Editing a minibinder against CheW, one variant at a time

The surface covered here belongs to CheW, a bacterial adaptor protein that helps link chemoreceptors to the kinase CheA; this one comes from Bacillota. The binder is a 94-residue minibinder that lays two strands and nearby loops across a patch of mixed character, part greasy and part charged. Every structure and every binding outcome below is computed; none has been measured in a laboratory.

Target sequence, CheW: MSNTQVVVFKLNNEYYGIDILKVREIGPYIESTKIPNAPEFIEGIINFRGDIIPIINLRKAFILEGSKDTKGTRIIIVNEGEKQLGIIVDEASEVLYINSENIESASEIVAGKKKRLISGIGKEQDRIIMLLDLSELINDNGDITEAV
Starting binder sequence: MSIFEKFLEELLEEGILTEEEVEVLRDKEGSFNVRIQRENGKVVPRLALSLGEDAEKAEGILVERARRDPRLAEVLKEYFSPEAYEEIMAEVRQ

Predicted complex (target, then binder):
Amino acid sequence: MSNTQVVVFKLNNEYYGIDILKVREIGPYIESTKIPNAPEFIEGIINFRGDIIPIINLRKAFILEGSKDTKGTRIIIVNEGEKQLGIIVDEASEVLYINSENIESASEIVAGKKKRLISGIGKEQDRIIMLLDLSELINDNGDITEAV
Amino acid sequence: MSIFEKFLEELLEEGILTEEEVEVLRDKEGSFNVRIQRENGKVVPRLALSLGEDAEKAEGILVERARRDPRLAEVLKEYFSPEAYEEIMAEVRQ
């Protein structure tokens, strides 16, 4: 029996979690530089302490409408294999343990493009936390691609 | 509870900062990064200050109090990454 430690964040008032072993840092929002002809879900790139990091727009990856910048907006820098990517989130500051007994498969509940990026659904007290797995955004060459 | 909220709570409960000072820091939460550190085989979240005017104000509060109350340095060491702790303490020692 094992516990999974996750960084919890919000997007459109929904809770998501990323395995803490994959998180490098949670930092302030940094406006990205657009990349010509990049896929729509690529917001752009940022320079984060000397590293060039592509930023993923999860709203577009999940086919959600609109976007908001708020005071709580953060960027989470995530490691996927040898690649680093950033995601823009509405809030992020909490780290939780979720017992594996409280993690369920997403395949019966989540549909559409979210299904490919949601690896499970965790329950923590009164909250539902969608566990995120961004590995589907990295193709066999290590390039970031749209998850179909 | 976030590591930032735990940090503020400890400062208040120990009487190291006043309620007013804690609220100033809370209003500047966006000036604090969370770095994921590997320490003795464990993965732990640690605080760091970002850049900008709000981060400078937050640092100023911490530096000024750390010069007068050595308990703050101990709390900083507990909650901040080693690099961020040393950056703050370098200012304290000036």

On the target, the patch combines greasy residues (I20, L21, V23, I26, V95) with charged ones (E25, R49, R74), plus P28 and S93. In the starting binder, strand 1 runs along target residues R24 to I26: V34 and I36 pair backbone to backbone with I26 and R24, while N33 and R35 engage E25. Strand 2 places V43 on I20 and L21, and P45 on V95. Loop residues S2 and S50 rest on S93 and P28. Each variant is compared with the parent, meaning the best design so far. In every edit, the residue that changes is the binder's.

1. The first variant carries M1->S, R38->W, V43->I and S50->K. Our model estimated that this set greatly diminished binding, so the starting design remains the parent. In the parent, V43 covers target I20 and L21, S50 sits on P28, and R38 and M1 make only slight contact with L21 and E94. The model finds no reliable placement for the variant, so its new contacts cannot be read. Bulk added at 38 and 43 together may crowd the greasy patch.

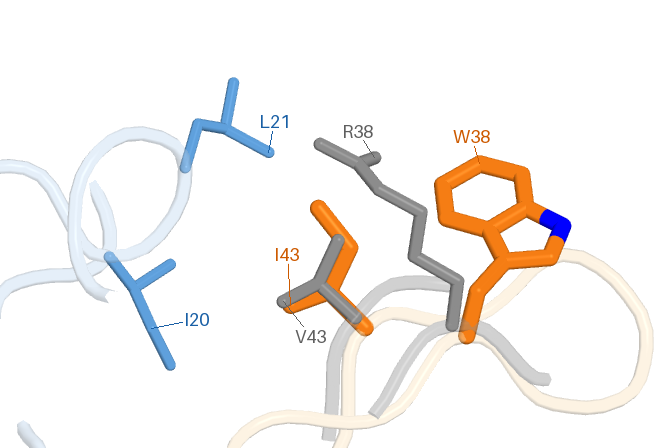
Close-up of R38->W and V43->I beside target I20 and L21, with the variant laid onto the earlier design's pose; old side chains are gray, new ones orange and target residues blue. The close-ups each come from a single predicted structure, whose polar contacts are dashed; the text counts only contacts that most of the models share.

2. Next come V34->T, I36->L and S50->A. As a result of these edits, predicted affinity toward the target is lost by a wide margin, and the parent stands. V34 packs against target I26, and I36 against I20, V23 and R24; both also pair through their backbones. No dependable pose emerges for the variant. One likely factor is that threonine brings a polar group to greasy I26, though the three edits cannot be separated.

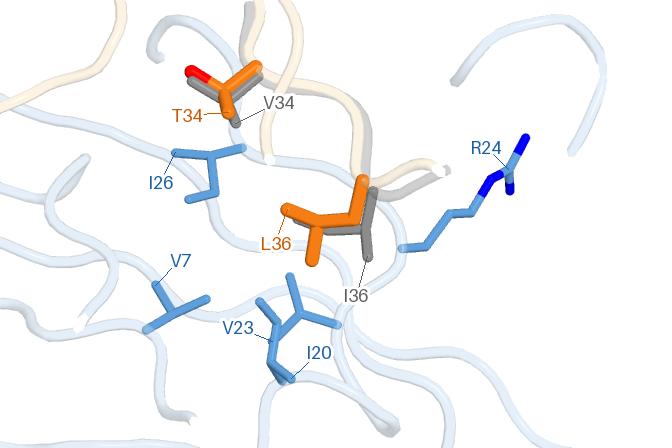
Close-up of I36->L and V34->T near target V7, I20, V23, R24 and I26.

3. This variant combines M1->R, I3->M, E29->D and V43->A. The edited design vs. the parent (predicted binding): a tie, and the parent is kept. D29, at the end of helix 2, forms a salt bridge with target R74, where E29 made only glancing contact. Smaller A43 still covers I20 but gives up L21. Elsewhere, binder L49 gains a backbone hydrogen bond to target R49, while S2 loses S93. Gains and losses may roughly cancel.

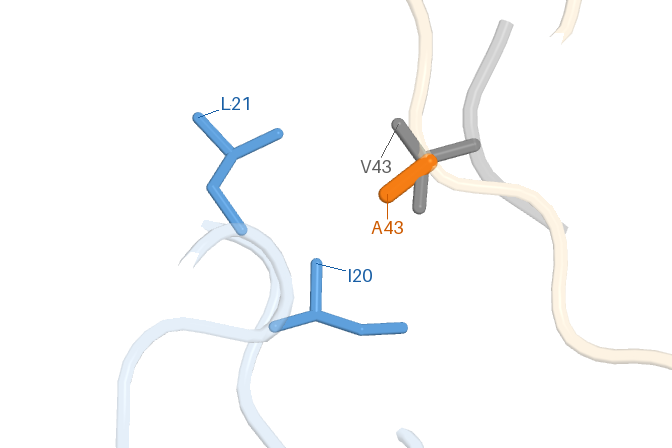
Close-up of V43->A near target I20 and L21.

4. Here G30->E, R35->F and S50->Y are examined. Binding to the target is predicted to be strongly diminished by them, and the parent does not change. R35, on strand 1, forms a salt bridge with target E25 while lying near like-charged R49. F35 still touches both but cannot pair with either charge, a probable cost. Y50 reaches P28, F48 and R49, so extra contact in that loop does not rescue the design.

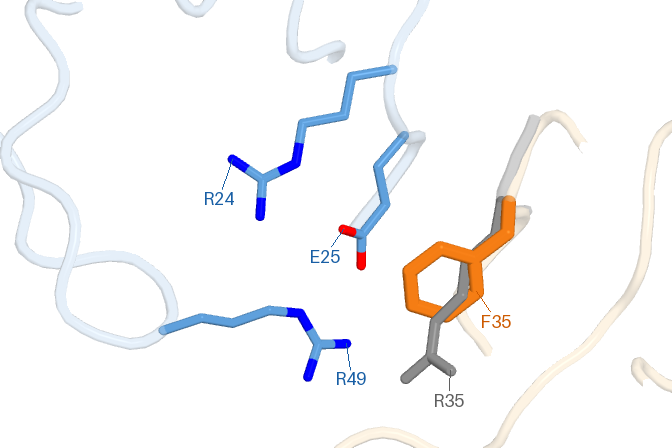
Close-up of R35->F near target R24, E25 and R49.

5. The edits are K28->L, N33->S, V34->I and L51->S. Our model estimated that together they boosted binding, and this variant becomes the parent. S33 keeps the hydrogen bond to target E25 but no longer packs on G27. I34 keeps its backbone pairing and its packing on I26, and its larger greasy side chain also reaches S93. Positions 28 and 51 have no lasting target contact before or after. The added reach at 34 may help, but no edit was tested alone.

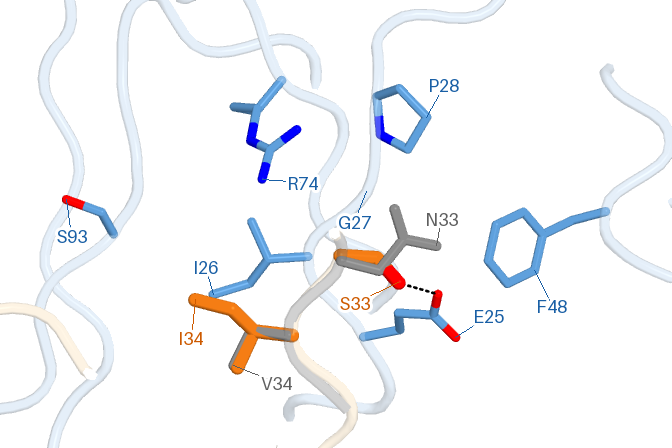
Close-up of N33->S and V34->I near target E25, I26, G27, P28, F48, R74 and S93.

6. The new parent receives E29->W, G30->A, F32->L and P45->K. As a result of this combination, predicted affinity is lost, again by a wide margin; the parent holds. W29 packs on target R74, yet the backbone hydrogen bonds from G30 and F32 to that same residue disappear. K45 still covers V95. I34 also loses I26 and S93, and S2 loses S93. One new aromatic contact seems poor payment for so many losses.

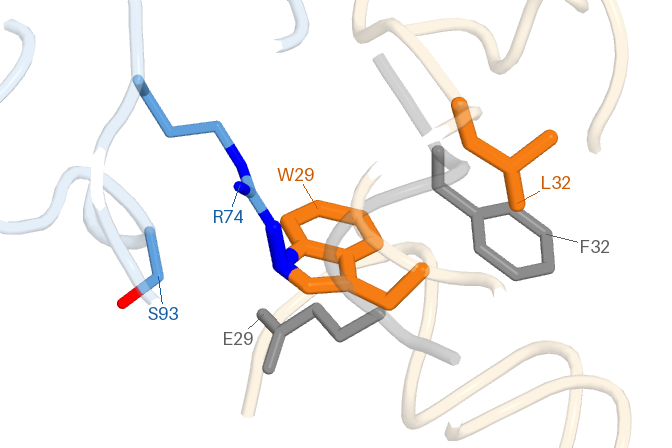
Close-up of E29->W and F32->L near target R74 and S93.

7. This variant holds E29->Y, S33->Y, R35->M and V43->F. The variant vs. the parent (predicted binding): a large advantage to the parent, which carries forward. In the parent, S33 hydrogen-bonds to target E25, R35 forms a salt bridge with it, and V43 covers I20 and L21. The variant has no trustworthy pose to compare. Methionine cannot supply the charge R35 offered E25, and three added aromatic rings may be hard to accommodate.

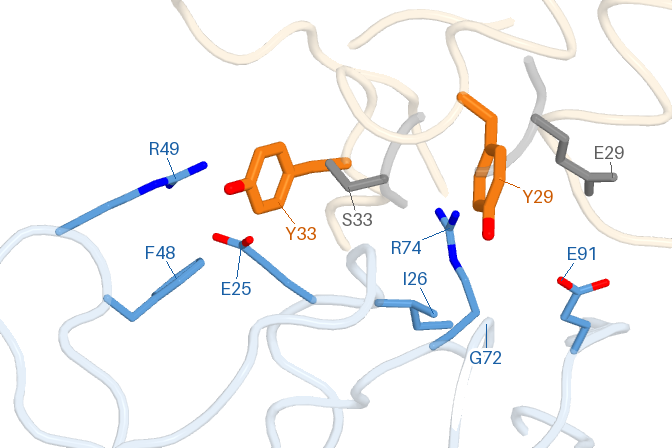
Close-up of S33->Y and E29->Y near target E25, I26, F48, R49, G72, R74 and E91.

8. Here S2->H, G30->D, F32->Y and I34->K are examined. Binding is predicted to be much diminished by them, so the parent is retained. D30 gains a salt bridge with target R74, replacing a backbone hydrogen bond, but F32's own backbone bond to R74 is lost. K34 keeps its backbone pairing with I26 yet drops the packing on I26 and S93. A charged side chain beside greasy I26 is a plausible liability.

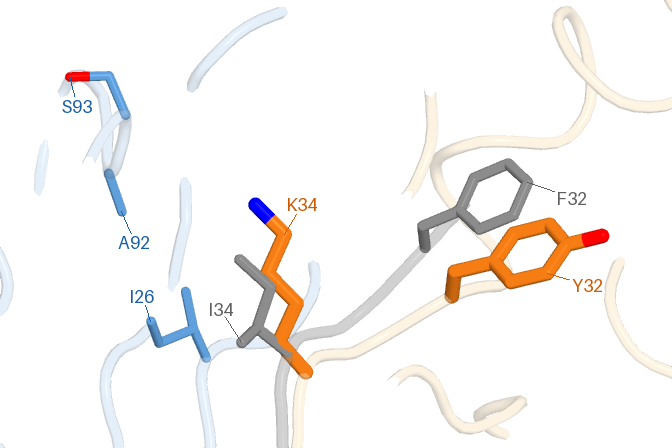
Close-up of I34->K and F32->Y near target I26, A92 and S93.

9. The set is E29->S, F32->W, R35->K and R38->E. Our model estimated that it diminished binding, and the parent remains in place. K35 keeps a positive charge and still packs on target E25, but the salt bridge is gone while like-charged R49 stays close. That imbalance may contribute. Around R74, S29 gains a backbone hydrogen bond while positions 30 and 32 lose theirs. E38 gives up the slight contact R38 had with L21.

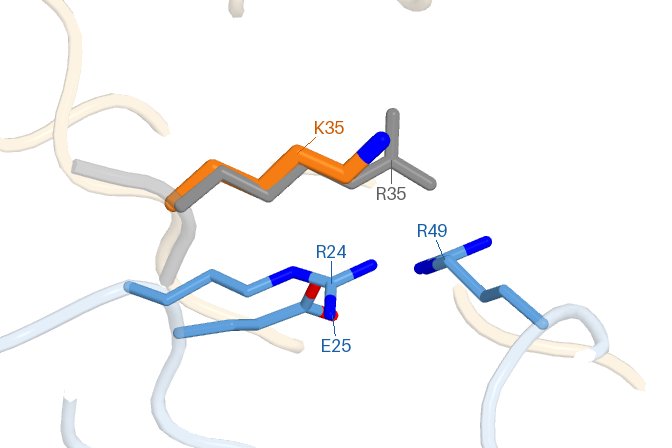
Close-up of R35->K near target R24, E25 and R49.

10. Three edits follow: S2->A, E29->H and R38->G. As a result, predicted affinity toward the target is lost, and the parent is unchanged. A2 only grazes target S93, which S2 had packed against, and I34 loses that residue too. H29 keeps a light touch on R74 but not on S93, and G38 no longer meets L21. The shared theme is weaker cover over S93, though which edit matters most is unresolved.

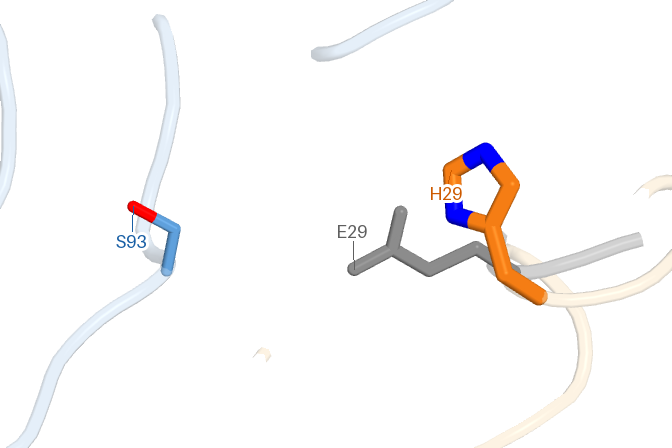
Close-up of E29->H near target S93.

11. Now S33->D, V43->I and S50->A are introduced. The variant vs. the parent (predicted binding): a large advantage to the parent, which stays. S33 hydrogen-bonds to target E25, so D33 would set a negative charge near another negative charge, a likely source of repulsion. The pose is too uncertain to confirm this, or to show what I43 does at I20 and L21 or A50 at P28.

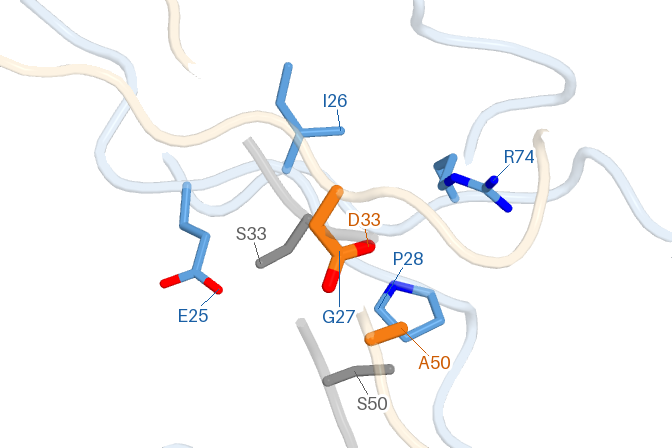
Close-up of S33->D and S50->A near target E25, I26, G27, P28 and R74.

12. Here R35->E, R38->Q and V43->G are examined. Binding to the target is predicted to be enhanced by them, and this variant becomes the parent. E35 reverses the charge: its salt bridge now goes to target R49, at the price of lying near like-charged E25. Q38 packs on L21, which R38 only grazed. G43 gives up the side-chain cover on I20 and L21, but its backbone hydrogen-bonds to Q5. The new charge pairing may help; the credit cannot be divided.

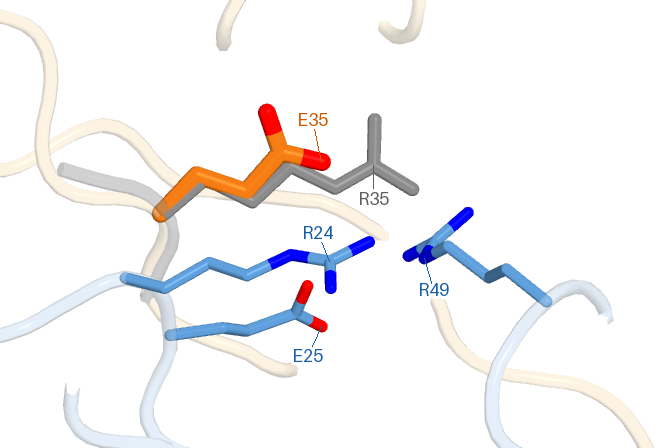
Close-up of R35->E near target R24, E25 and R49.

13. The latest parent takes F32->Q, I34->Q, K42->H and S50->R. Our model estimated that these edits greatly diminished binding, so the parent persists. R50 gains a salt bridge with target E25 but also approaches like-charged R49. Q34 keeps the backbone pairing with I26 while losing its packing there, as might be expected of a polar side chain. The backbone bond from position 32 to R74 goes, as do S2's contact with S93 and P45's with V95.

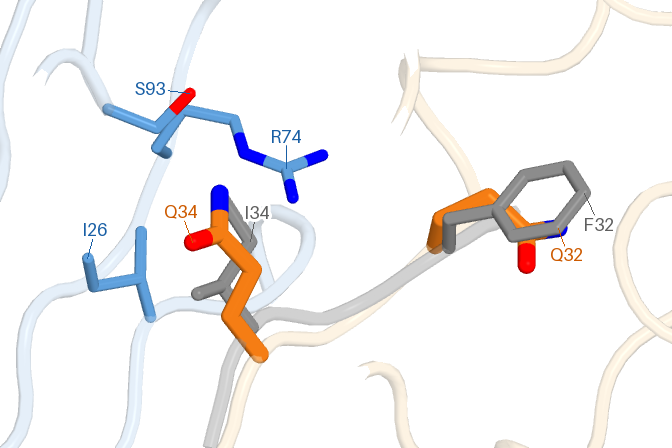
Close-up of I34->Q and F32->Q near target I26, R74 and S93.

14. This variant has M1->K, S2->Y, E29->V and I34->L. As a result of the four edits, predicted affinity is lost by a large margin, and the parent is kept. L34 retains both the backbone pairing and the packing on target I26. The visible losses are elsewhere: Y2 merely grazes S93, and P45 leaves V95. These contacts do not fully explain so large a drop.

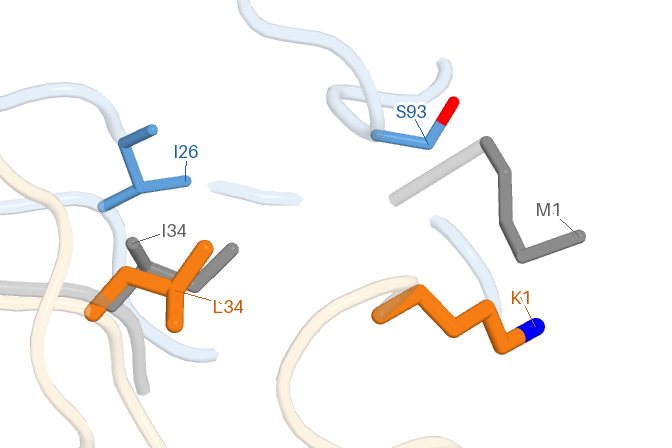
Close-up of I34->L and M1->K near target I26 and S93.

15. The edits are I34->V, G43->V and E59->K. The variant vs. the parent (predicted binding): a large advantage to the parent, which continues. V34 keeps the same listed contacts with target I26. V43 covers I20 and L21 again but loses the backbone hydrogen bond to Q5, and Q38 comes off L21. Position 59 has no lasting target contact either way. E29 even gains a backbone bond to R74, so the contacts leave the size of the drop unexplained.

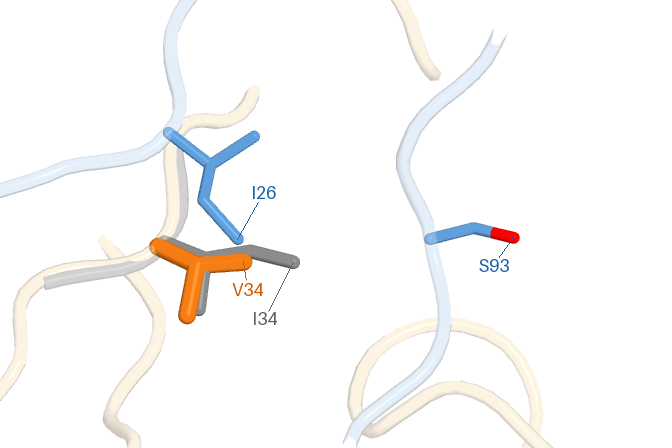
Close-up of I34->V near target I26 and S93.

16. Here F32->Q, G41->L and S50->A are examined. Binding is predicted to be diminished by them, and the parent is not replaced. Q32 keeps the backbone hydrogen bond to target R74, and L41 touches L21 as lightly as G41 did. A50 has less hold on P28, and E35 loses its salt bridge with R49. That lost charge pair is a reasonable suspect, although position 35 itself was not edited.

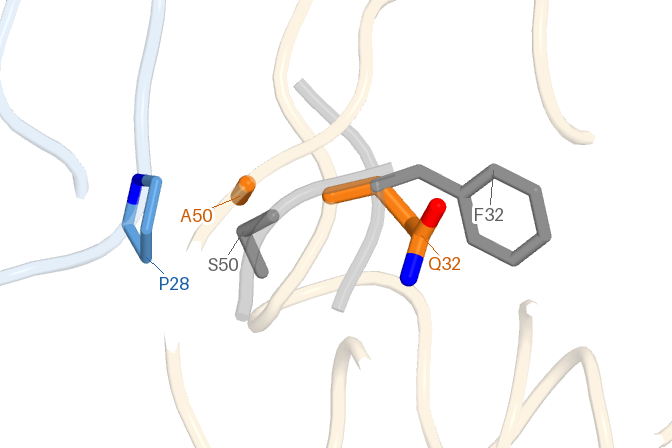
Close-up of F32->Q and S50->A near target P28.

17. Four edits arrive together: S2->N, I34->R, I36->L and P45->M. Our model estimated that they greatly diminished binding; the parent survives. They replace residues resting on target S93, I26, I20 with V23, and V95, respectively. No firm pose is available for the variant. Arginine at 34 would put a charge beside greasy I26, which probably hurts, but the other changes may matter as well.

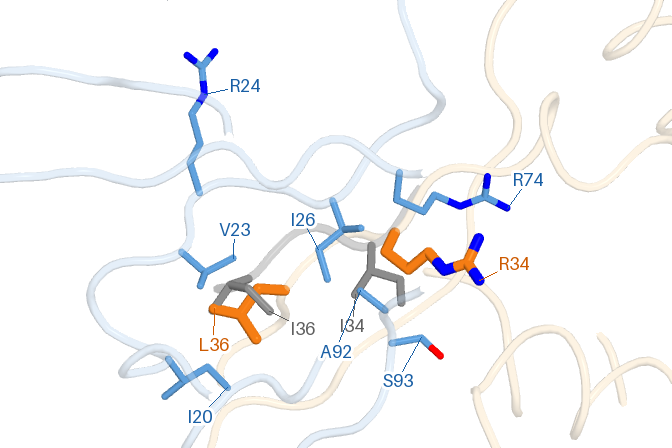
Close-up of I34->R and I36->L near target I20, V23, R24, I26, R74, A92 and S93.

18. This variant brings S33->Q, I34->W and G43->Q. As a result of these edits, predicted affinity toward the target is lost by a large margin, and the parent is unchanged. S33 hydrogen-bonds to target E25, I34 packs on I26, and G43 bonds to Q5 through its backbone. All three side chains grow, so crowding is a fair guess, but the variant's pose is too unsure to show it.

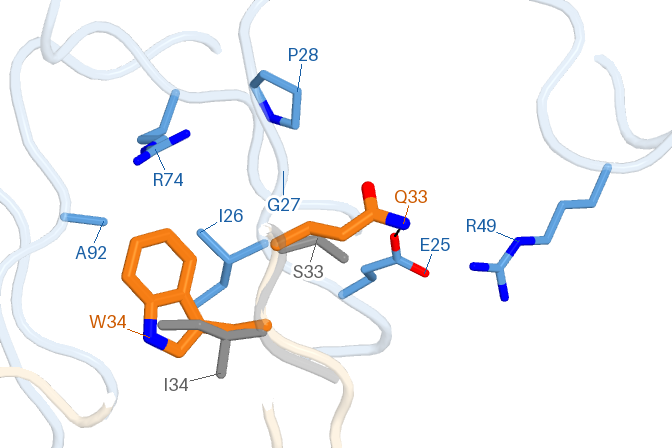
Close-up of I34->W and S33->Q near target E25, I26, G27, P28, R49, R74 and A92.

The overall best is therefore variant 12, predicted to bind far better than the starting design. It carries K28->L, N33->S, V34->I, R35->E, R38->Q, V43->G and L51->S.

Final binder sequence: MSIFEKFLEELLEEGILTEEEVEVLRDLEGSFSIEIQQENGKGVPRLALSSGEDAEKAEGILVERARRDPRLAEVLKEYFSPEAYEEIMAEVRQ

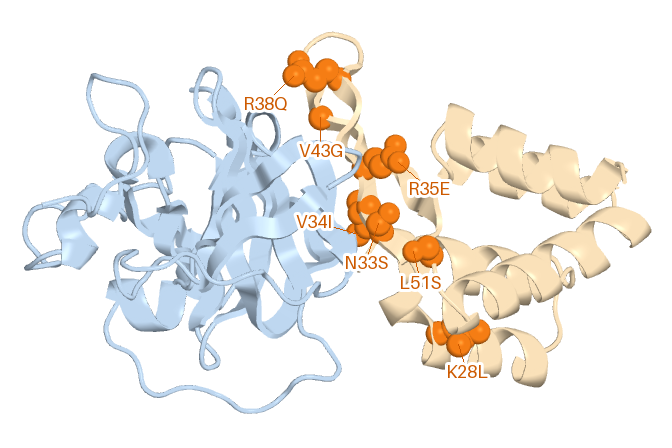
The whole final complex, with the target in pale blue, the binder in pale orange, and side chains that differ from the start shown as orange spheres.

What this target wants from a binder, as far as the predictions go, is a well-paired strand 1 with a suitable side chain at each step. Position 34 faces target I26 and favors isoleucine: sets containing threonine, lysine, glutamine, arginine, tryptophan, leucine or valine there all fell behind their parents. Polar or charged groups are the easiest of these to fault; the leucine and valine results are less clear. Position 36 favors isoleucine over I20 and V23, since both sets with leucine lost heavily.

Position 33 favors a small polar residue that can hydrogen-bond to E25; sets with aspartate, tyrosine or glutamine did poorly. Position 35 sits between E25 and R49 and favors a charge that can pair. Glutamate, bridging to R49, appears in the best design, while sets with lysine, phenylalanine or methionine ranked lower. At 38, glutamine over L21 is favored, with less certainty.

On strand 2, position 43 favors little bulk: glycine came with a gain and alanine with a tie, whereas sets with isoleucine, phenylalanine, glutamine or a return to valine lost. Proline at 45, on V95, is best left alone. So are S2 on S93, S50 on P28, and the G30 and F32 backbone bonds to R74, because no set that changed them ranked higher. Nearly all of these lessons come from edits made together, so each is a lead to test singly. The predictions advise against trading strand contacts for one new salt bridge or aromatic contact at the rim.